Scientist: An exposed methionine sits in the middle of this target site, and five side chains of the starting binder gather round it. The target is Prp, the ribosomal processing cysteine protease of an Acholeplasmataceae bacterium.
Target sequence: MITYKQSFNQKNLESITISGHALFAPYGEDIVCAAVSTAVIMTINAIEKLNEKENIKVDLKEGYVKITVSKLTEVVRGLLENLIYSLDDIKSQFPKYLKEE
Starting binder: SSKMMRMINLVLDIVVAYFSGEISYDELKKQLNNIDEDEAKDAFKDMPEAFIGFKNFIKGMKGEQ

Predicted complex (target, then binder):
């Protein structure tokens, strides 16, 4: 089971938290963990390539990632909204394995 | 694999060009649509589950907004 949660400060996205057993494990044990990990990694790498890593904080460890917004730019907003879209779509395909809190 | 990472970086370079203002949204969609799906699928053959996340990232960027 993987869960994700959005937190807002007065309608502004403040953080995204994603957690699950095999999330970011060396061997993905299930299809959903690998799909989520790939979406997260692509999102973070896009933000870095756009020189906006200073506008987020990434806390990443086995089974867990939290992306915290320190400055909500159009780049950060667009890419994090795309990550939520990706998670929502994976949830619709695998509702037993991915849940929004 | 190096093929998988090259495919990921191809997509990321297109997305970066869009957010940096170098290409329009229509050009973003055109370039993402030009990615050969069979080539991308082959690049992810050793991690086919990751291909799901890759496709969902692209689908989101092309938007139904």
């Amino acid at each position: 089971m993987i869960t994700y949660k959005q937190s807002f400060n007065q309608k502004n996205l403040e953080s995204i938290t994603i957690s699950g057993h095999a999330l970011f494990a060396p061997y993905g044990e299930d299809i959903v963990c690998a799909a989520v990990s790939t979406a997260v990694i692509m999102t973070i790498n896009a933000i870095e390539k756009l020189n906006e890593k200073e506008n987020i904080k990434v806390d990443l460890k086995e089974g867990y990632v939290k992306i915290t917004v320190s400055k909500l730019t159009e780049v950060v907003r667009g890419l994090l909204e795309n990550l939520i879209y990706s998670l929502d779509d994976i949830k619709s395909q695998f509702p037993k394995y991915l849940k929004e809190e | 694999s190096s093929k998988m990472m090259r495919m990921i970086n191809l997509v990321l370079d297109i997305v970066v060009a869009y957010f940096s203002g170098e290409i329009s949204y229509d050009e973003l969609k055109k370039q993402l649509n030009n990615i050969d799906e069979d080539e991308a699928k082959d690049a992810f053959k050793d991690m086919p589950e990751a291909f799901i996340g890759f496709k969902n990232f692209i689908k989101g960027m092309k938007g139904e907004q």
The methionine is M42. What surrounds it?

Colleague: On the binder, I8, V11 and L12 from helix 1, and F54 and F57 from helix 4. Around that greasy center the target also offers K49, which pairs with the binder's D13, and D89, which pairs with the binder's K59. Both the structures and the outcomes here are computed from modeled complexes, not measured, so whether any design really binds is unknown.

Scientist: The starting design is the first template. One mutant combines E49I and F57I, both on helix 4. E49 rests against the target's I31. F57 covers M42 and T43, and its backbone hydrogen-bonds to N82. How does it do?

Colleague: It is far inferior by the score, so the template stays. The model gives no pose to trust, which means no new contacts can be read. The two changes come together, and neither can be blamed alone.

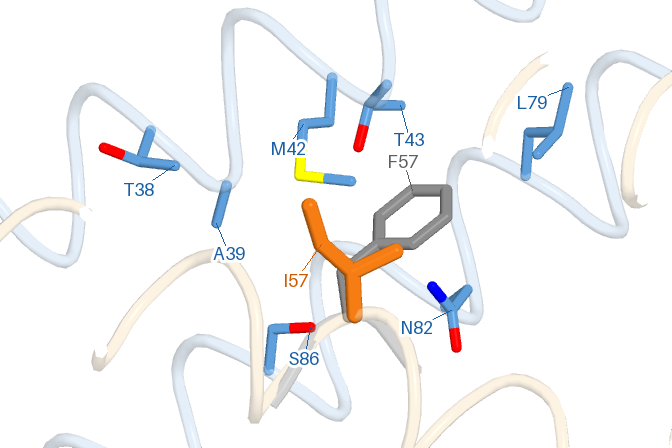
F57I, with the old side chain gray, the new one orange and the target's T38, A39, M42, T43, L79, N82 and S86 blue; the variant is laid onto the earlier design's pose. These views use one predicted model apiece and draw its polar contacts as dashes; the text goes by what most predictions agree on, which may be fewer bonds.

Scientist: Next come R6Q on helix 1 and D42E on helix 3. Neither old residue has a steady contact with the target.

Colleague: By the score this mutant is superior, and it becomes the template, now carrying Q6 and E42. The new residues don't reach the target steadily either, so the contacts leave the gain unexplained.

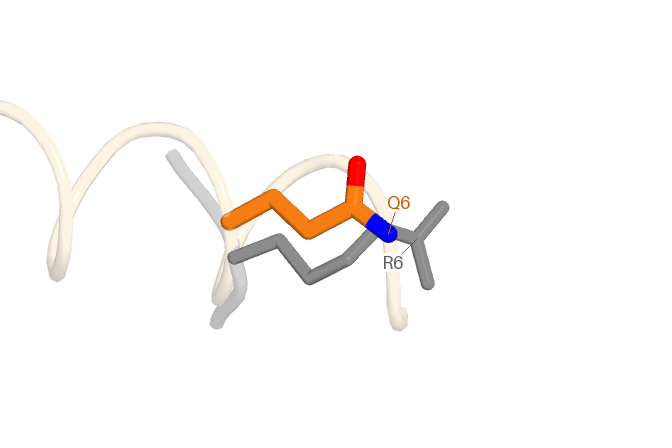
R6Q, with no target residue close enough to be drawn.

Scientist: Now F19V with N56R. F19, on helix 1, fills a greasy patch made by the target's L50, V75, G78 and L79. N56, on helix 4, lies against S86 and D89.

Colleague: The template holds, because the mutant is far inferior by the score. Its pose can't be trusted, so the new contacts are unknown. Valine is much smaller than phenylalanine and may leave that patch underfilled, but N56R could equally be at fault.

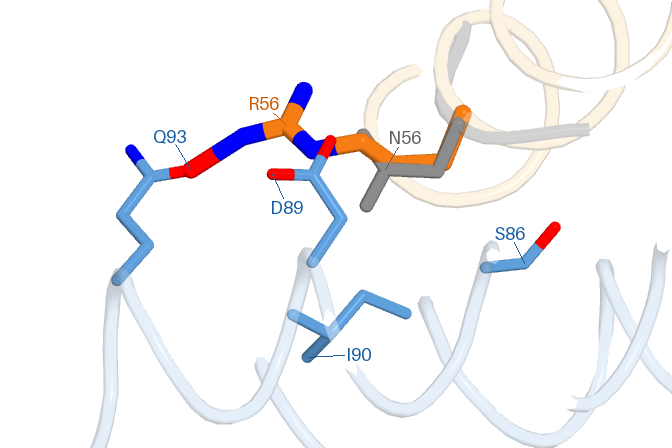
N56R beside the target's S86, D89, I90 and Q93.

Scientist: What about E49L alone? The glutamate places a charged side chain against the target's I31.

Colleague: The score calls it level with the template, which is kept. L49 still touches I31. Elsewhere, the backbone of the binder's Q65 gains a hydrogen bond to Y85, while I52 loses F94 and N56 loses D89. Leucine should suit a greasy neighbor better than glutamate does, but those losses may offset the benefit.

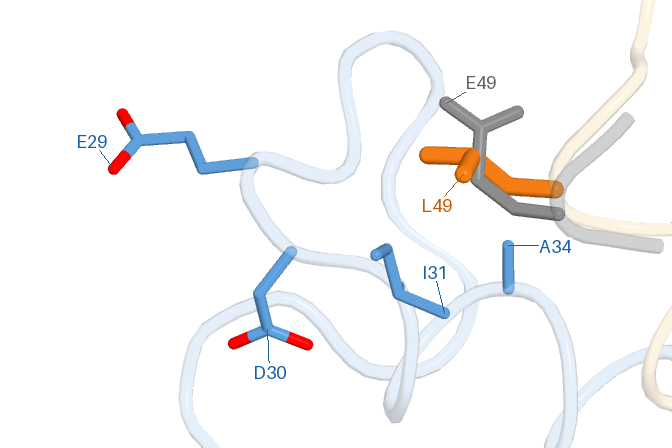
E49L beside the target's E29, D30, I31 and A34.

Scientist: The next mutant pairs N9Q, on helix 1, with Q65K, in the loop near the end of the chain. N9 only grazes the target's K49, and Q65 only grazes Y85.

Colleague: Far inferior by the score, so nothing is carried forward. Q9 and K65 make the same slight touches as the residues they replace. The contacts don't explain so large a drop, and the pair can't be separated.

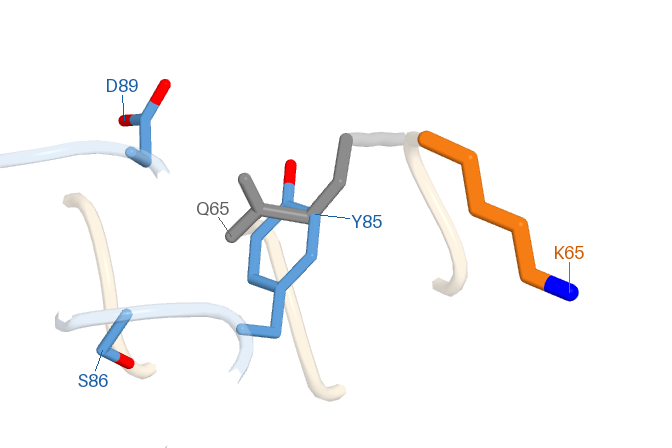
Q65K beside the target's Y85, S86 and D89.

Scientist: Then V16F and M61Q. V16, on helix 1, covers the target's K49 and L50. M61, on helix 4, touches N82 and hydrogen-bonds to it through its backbone.

Colleague: This one also falls far below the template by the score, and the template is unchanged. No reliable pose emerges. The larger phenylalanine may not fit where valine does, or the polar glutamine may be the trouble; the double mutant can't say which.

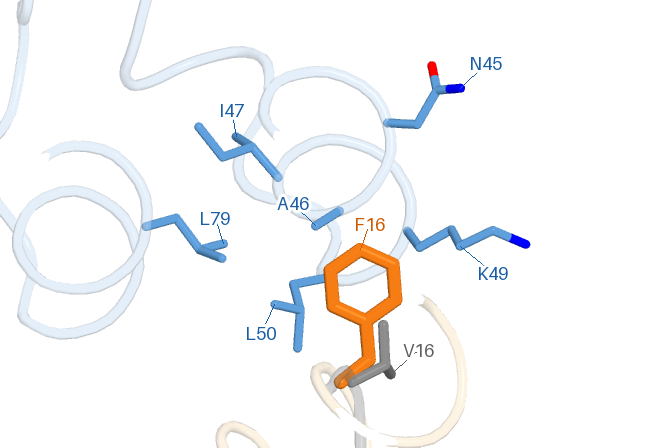
V16F beside the target's N45, A46, I47, K49, L50 and L79, with the variant laid onto the earlier design's pose.

Scientist: I8W and V11W come together on helix 1. Both old residues lie against the target's M42. Does a pair of large aromatics there help?

Colleague: No, the score puts the mutant far inferior, and I8 and V11 remain. Again there is no dependable pose. Two tryptophans add a lot of bulk around one methionine, so crowding is a likely reason, though each change is untested alone.

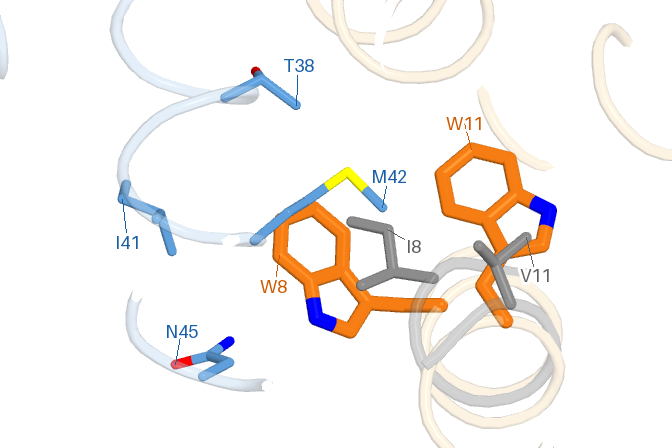
I8W and V11W beside the target's T38, I41, M42 and N45.

Scientist: On helix 4, F54L and K59R. F54 packs against M42, and K59 forms a salt bridge with the target's D89.

Colleague: The mutant is far inferior by the score, and the template stands. Yet L54 still meets M42, and R59 keeps the salt bridge to D89. L12 also gains A46, and the backbone of Q65 gains a hydrogen bond to Y85. Leucine lacks the aromatic ring of phenylalanine, which may matter beside M42, but the contact list itself shows no clear fault.

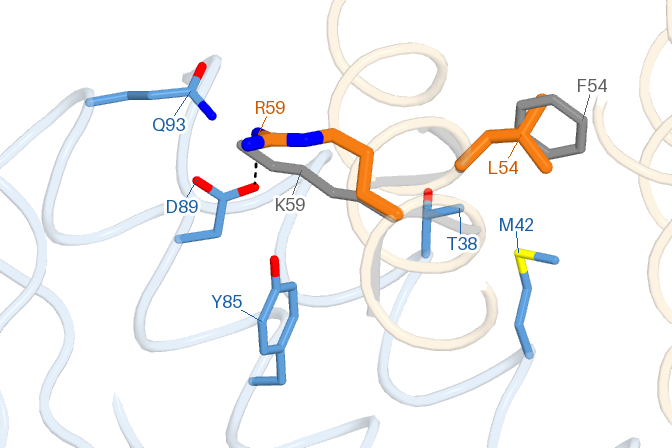
K59R and F54L beside the target's T38, M42, Y85, D89 and Q93.

Scientist: Now F19Y with E49P. F19 still fills the patch of L50, V75, G78 and L79, and E49 still leans on the target's I31.

Colleague: Here the mutant is superior by the score, so Y19 and P49 join the template. Y19 keeps L50, V75 and L79 but drops G78, and P49 keeps I31. Those contacts don't account for the gain, and nothing shows which change earns it.

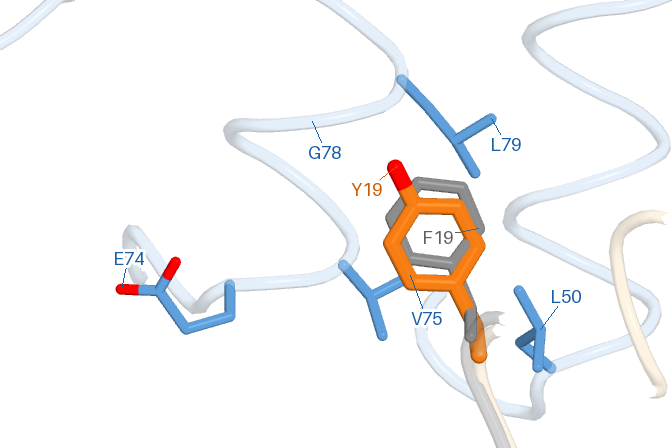
F19Y beside the target's L50, E74, V75, G78 and L79.

Scientist: Next, A50I and Q65M. A50, on helix 4, sits against the target's T38, and Q65 now packs on Y85.

Colleague: It is inferior by the score, and the template keeps A50 and Q65. I50 still meets T38, while M65 holds Y85 and adds D89. L12 trades N45 for A46. The extra contact at 65 brings no predicted benefit, and the contacts don't reveal which change does the harm.

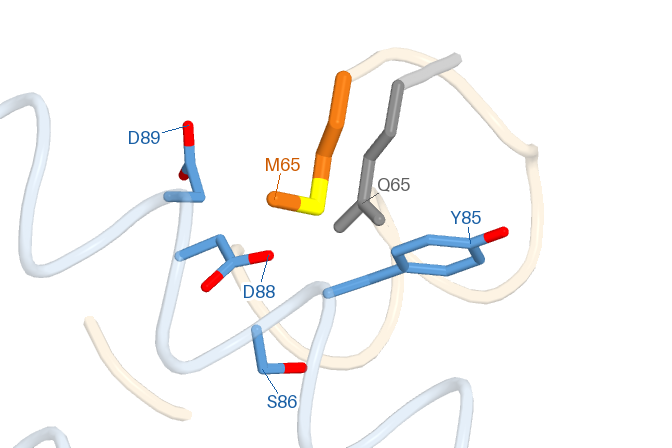
Q65M beside the target's Y85, S86, D88 and D89.

Scientist: L12Q comes with Q65K. L12, on helix 1, packs on M42, N45 and K49 of the target, and Q65 on Y85.

Colleague: The score again goes against the mutant, which is inferior, so neither change is kept. The side chain of Q12 hydrogen-bonds to K49 and to the backbone of M42, but it no longer packs on M42 or N45. K65 only brushes Y85. Swapping a greasy side chain for a polar one beside M42 probably costs more than the new hydrogen bonds return, although Q65K may contribute.

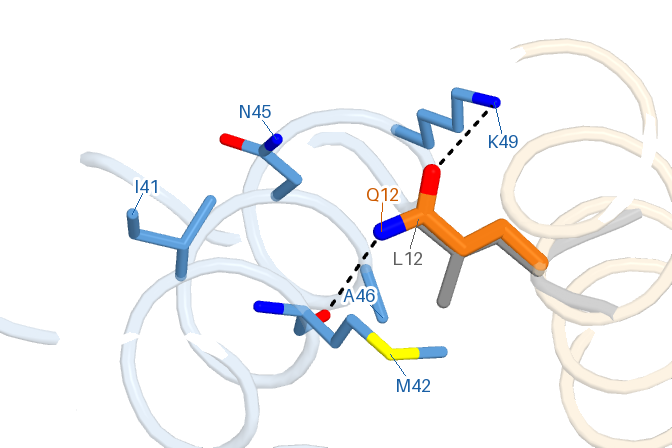
L12Q beside the target's I41, M42, N45, A46 and K49.

Scientist: F57A is a single change. In the current template, F57 packs on M42, and its backbone hydrogen-bonds to N82.

Colleague: By the score it is far inferior, and F57 stays. The pose is too uncertain to read. With nothing else altered, the loss belongs to this position: alanine is probably too small to cover M42.

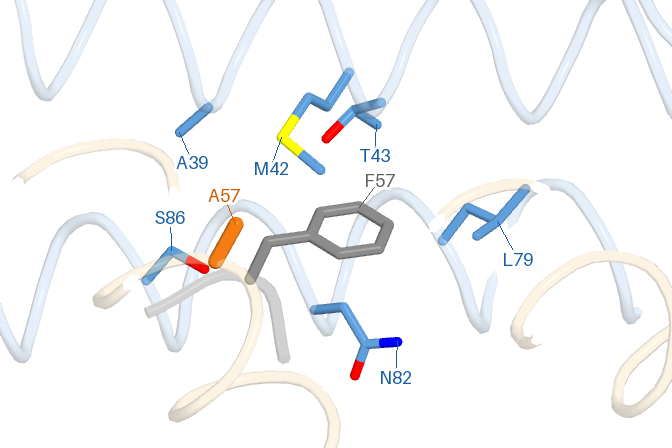
F57A beside the target's A39, M42, T43, L79, N82 and S86.

Scientist: N56H and Q65L are next. N56 touches S86 and D89 and hydrogen-bonds to S86 through its backbone, while Q65 rests on the target's Y85.

Colleague: Neither superior nor inferior by the score, so the template is retained. H56 keeps the old contacts, reaches I90 and adds side-chain hydrogen bonds to D89 and Q93. L65 still covers Y85, F57 picks up T43, and K59 now packs on D89. More contacts bring no predicted advantage here, perhaps because holding a larger polar side chain in place offsets them.

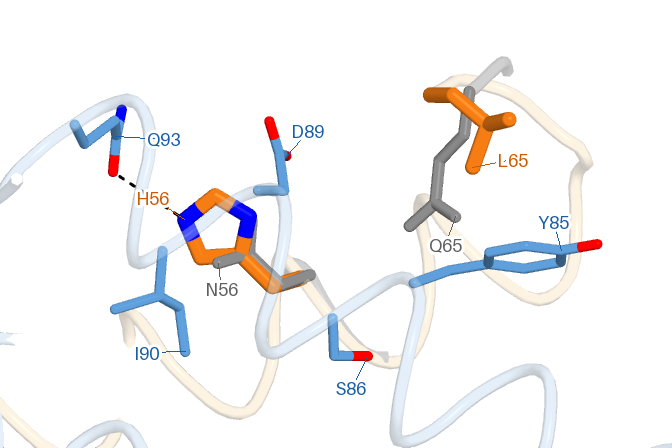
N56H and Q65L beside the target's Y85, S86, D89, I90 and Q93.

Scientist: What of I52N with F57M? I52, on helix 4, packs on the target's A35 and F94, and F57 on M42.

Colleague: The mutant is far inferior by the score; the template doesn't move. There is no credible pose to inspect. Asparagine is polar and poorly matched to A35 and F94, so I52N is a plausible cause, but F57M is changed at the same time.

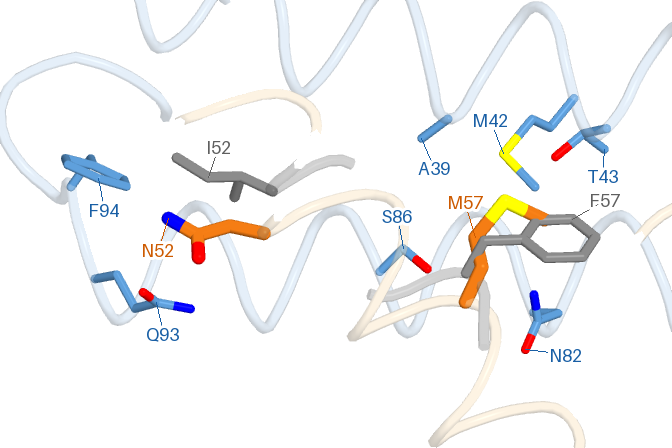
F57M and I52N beside the target's A39, M42, T43, N82, S86, Q93 and F94.

Scientist: N56A, alone, trims that same asparagine, with its contacts to S86 and D89 and its backbone hydrogen bond to S86.

Colleague: Superior by the score, so A56 enters the template. It still touches S86 and D89 and gains I90, though the backbone hydrogen bond to S86 is gone. Y19 recovers G78, and F57 recovers T43. A small, nonpolar side chain probably sits more easily next to I90 than asparagine does.

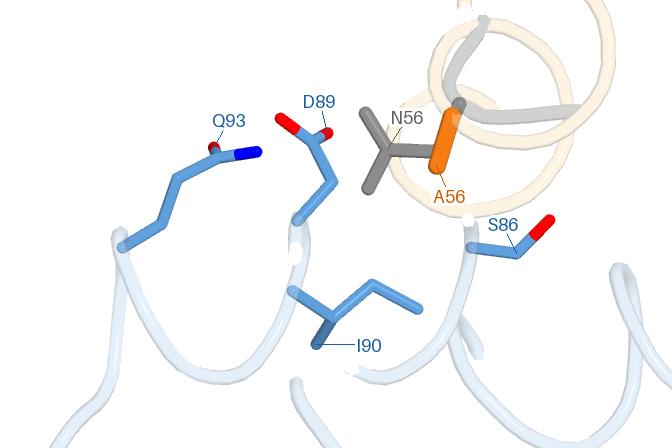
N56A beside the target's S86, D89, I90 and Q93.

Scientist: P49A and E64A follow. P49 packs on the target's I31 and A34. E64, in the loop after helix 4, hydrogen-bonds to Y85 through its backbone.

Colleague: The score can't separate the mutant from the template, which stays as it is. A49 keeps I31 but loses A34, and A64 only skims N82 and Y85. The lost contacts seem to carry little weight in the prediction.

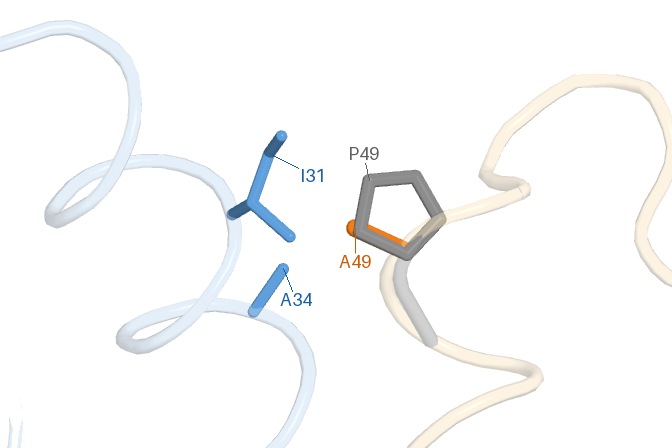
P49A beside the target's I31 and A34.

Scientist: F57I now appears by itself. F57 packs on M42 and T43, with its backbone hydrogen bond to N82.

Colleague: This time it ranks about even with the template by the score, and F57 is kept. I57 packs on M42 and A39 instead of T43, and its backbone hydrogen-bonds to both N82 and S86. The backbone of A56 also bonds to S86, while L12 swaps N45 for A46. Isoleucine is probably large and greasy enough to cover M42, where alanine is not.

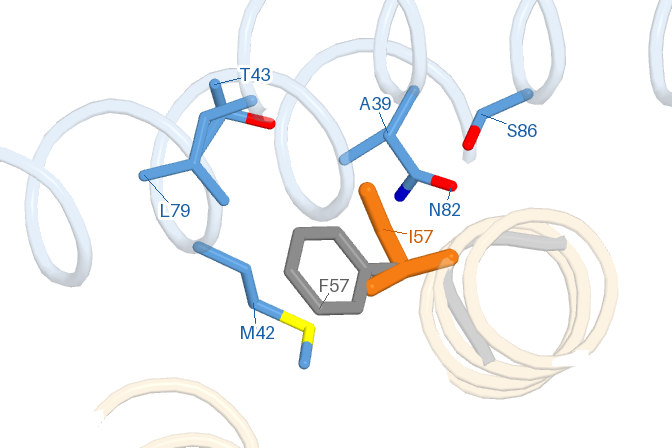
F57I beside the target's A39, M42, T43, L79, N82 and S86.

Scientist: A50R puts a long, charged side chain where A50 meets the target's T38.

Colleague: The score shows no real difference, and the template keeps A50. R50 packs on T38 and A34 and hydrogen-bonds to T38, but P49 gives up A34. The new polar contact may simply be balanced by that loss.

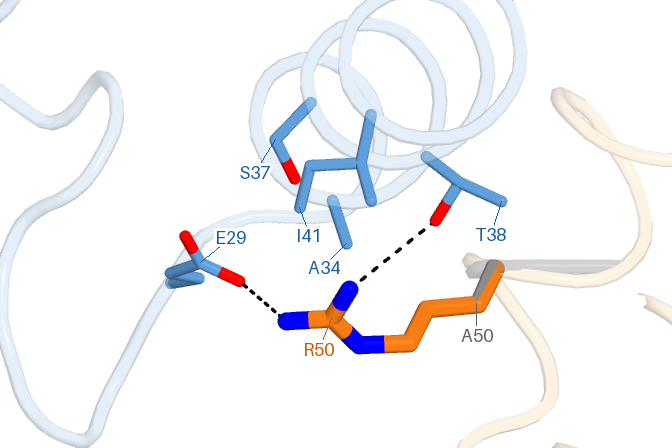
A50R beside the target's E29, A34, S37, T38 and I41.

Scientist: And L12M with E64Q? L12 packs on M42, N45 and K49, and the backbone of E64 hydrogen-bonds to Y85.

Colleague: On a par with the template by the score, so neither change is adopted. M12 keeps all three contacts and adds A46. Q64 has no steady contact, I8 loses M42, and D13 loses its salt bridge with K49. Methionine is greasy and close to leucine in size, which likely explains why it is tolerated.

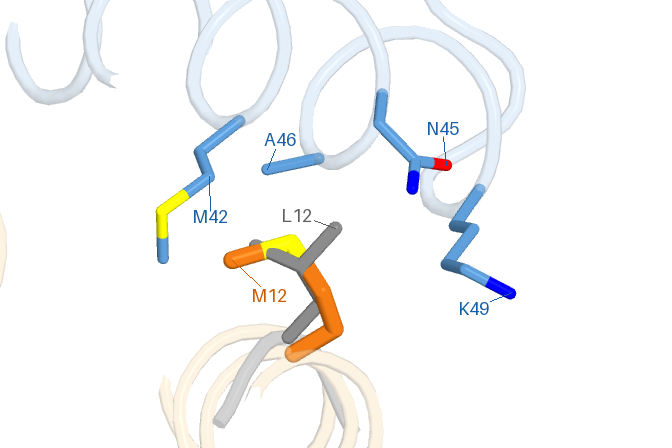
L12M beside the target's M42, N45, A46 and K49.

Scientist: Which design stands as the overall best?

Colleague: The template that gains N56A. It differs from the start by R6Q, D42E, F19Y, E49P and N56A, and is far superior to it by the score.
Final binder: SSKMMQMINLVLDIVVAYYSGEISYDELKKQLNNIDEDEAKEAFKDMPPAFIGFKAFIKGMKGEQ

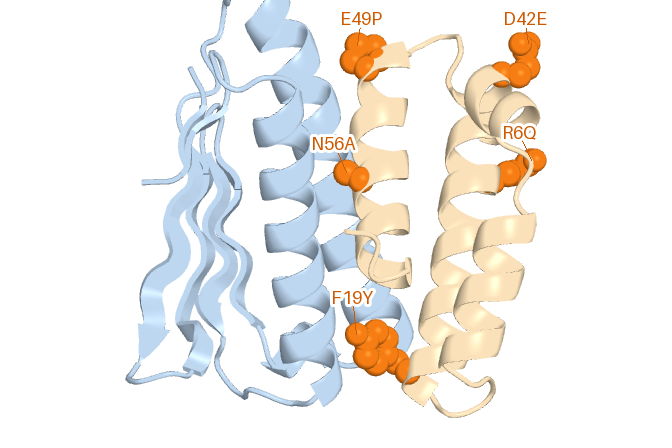
The whole final complex, target pale blue and binder pale orange, with the side chains that differ from the start shown as orange spheres.

Scientist: So what does this target want from a binder?

Colleague: The predictions favor a greasy cover over M42, built from positions 8, 11, 12, 54 and 57. At 57 the side chain needs size: phenylalanine and isoleucine are level in the final template, while alanine alone is far inferior. At 12, leucine or methionine serves and glutamine looks poor, though each replacement comes with a second change. Two tryptophans at 8 and 11 together are best avoided.

Position 19 suits a large aromatic for the patch of L50, V75, G78 and L79. Position 52 probably wants a greasy side chain for A35 and F94, but asparagine is tried there only alongside F57M.

Position 56 favors small and nonpolar: alanine beats asparagine on its own, and histidine gains nothing despite its extra hydrogen bonds. Position 49, near I31, is forgiving, since leucine matches glutamate and alanine, tried with E64A, matches proline. Position 50 accepts alanine or arginine beside T38.

For charge, D13 facing K49 and K59 facing D89 are sensible to keep, though D13 is never varied and K59R is tried only with F54L. Lysine at 65 appears in two inferior mutants, each time with a partner, so it is a risk, not a proven fault. Above all, a longer list of contacts doesn't guarantee a better prediction.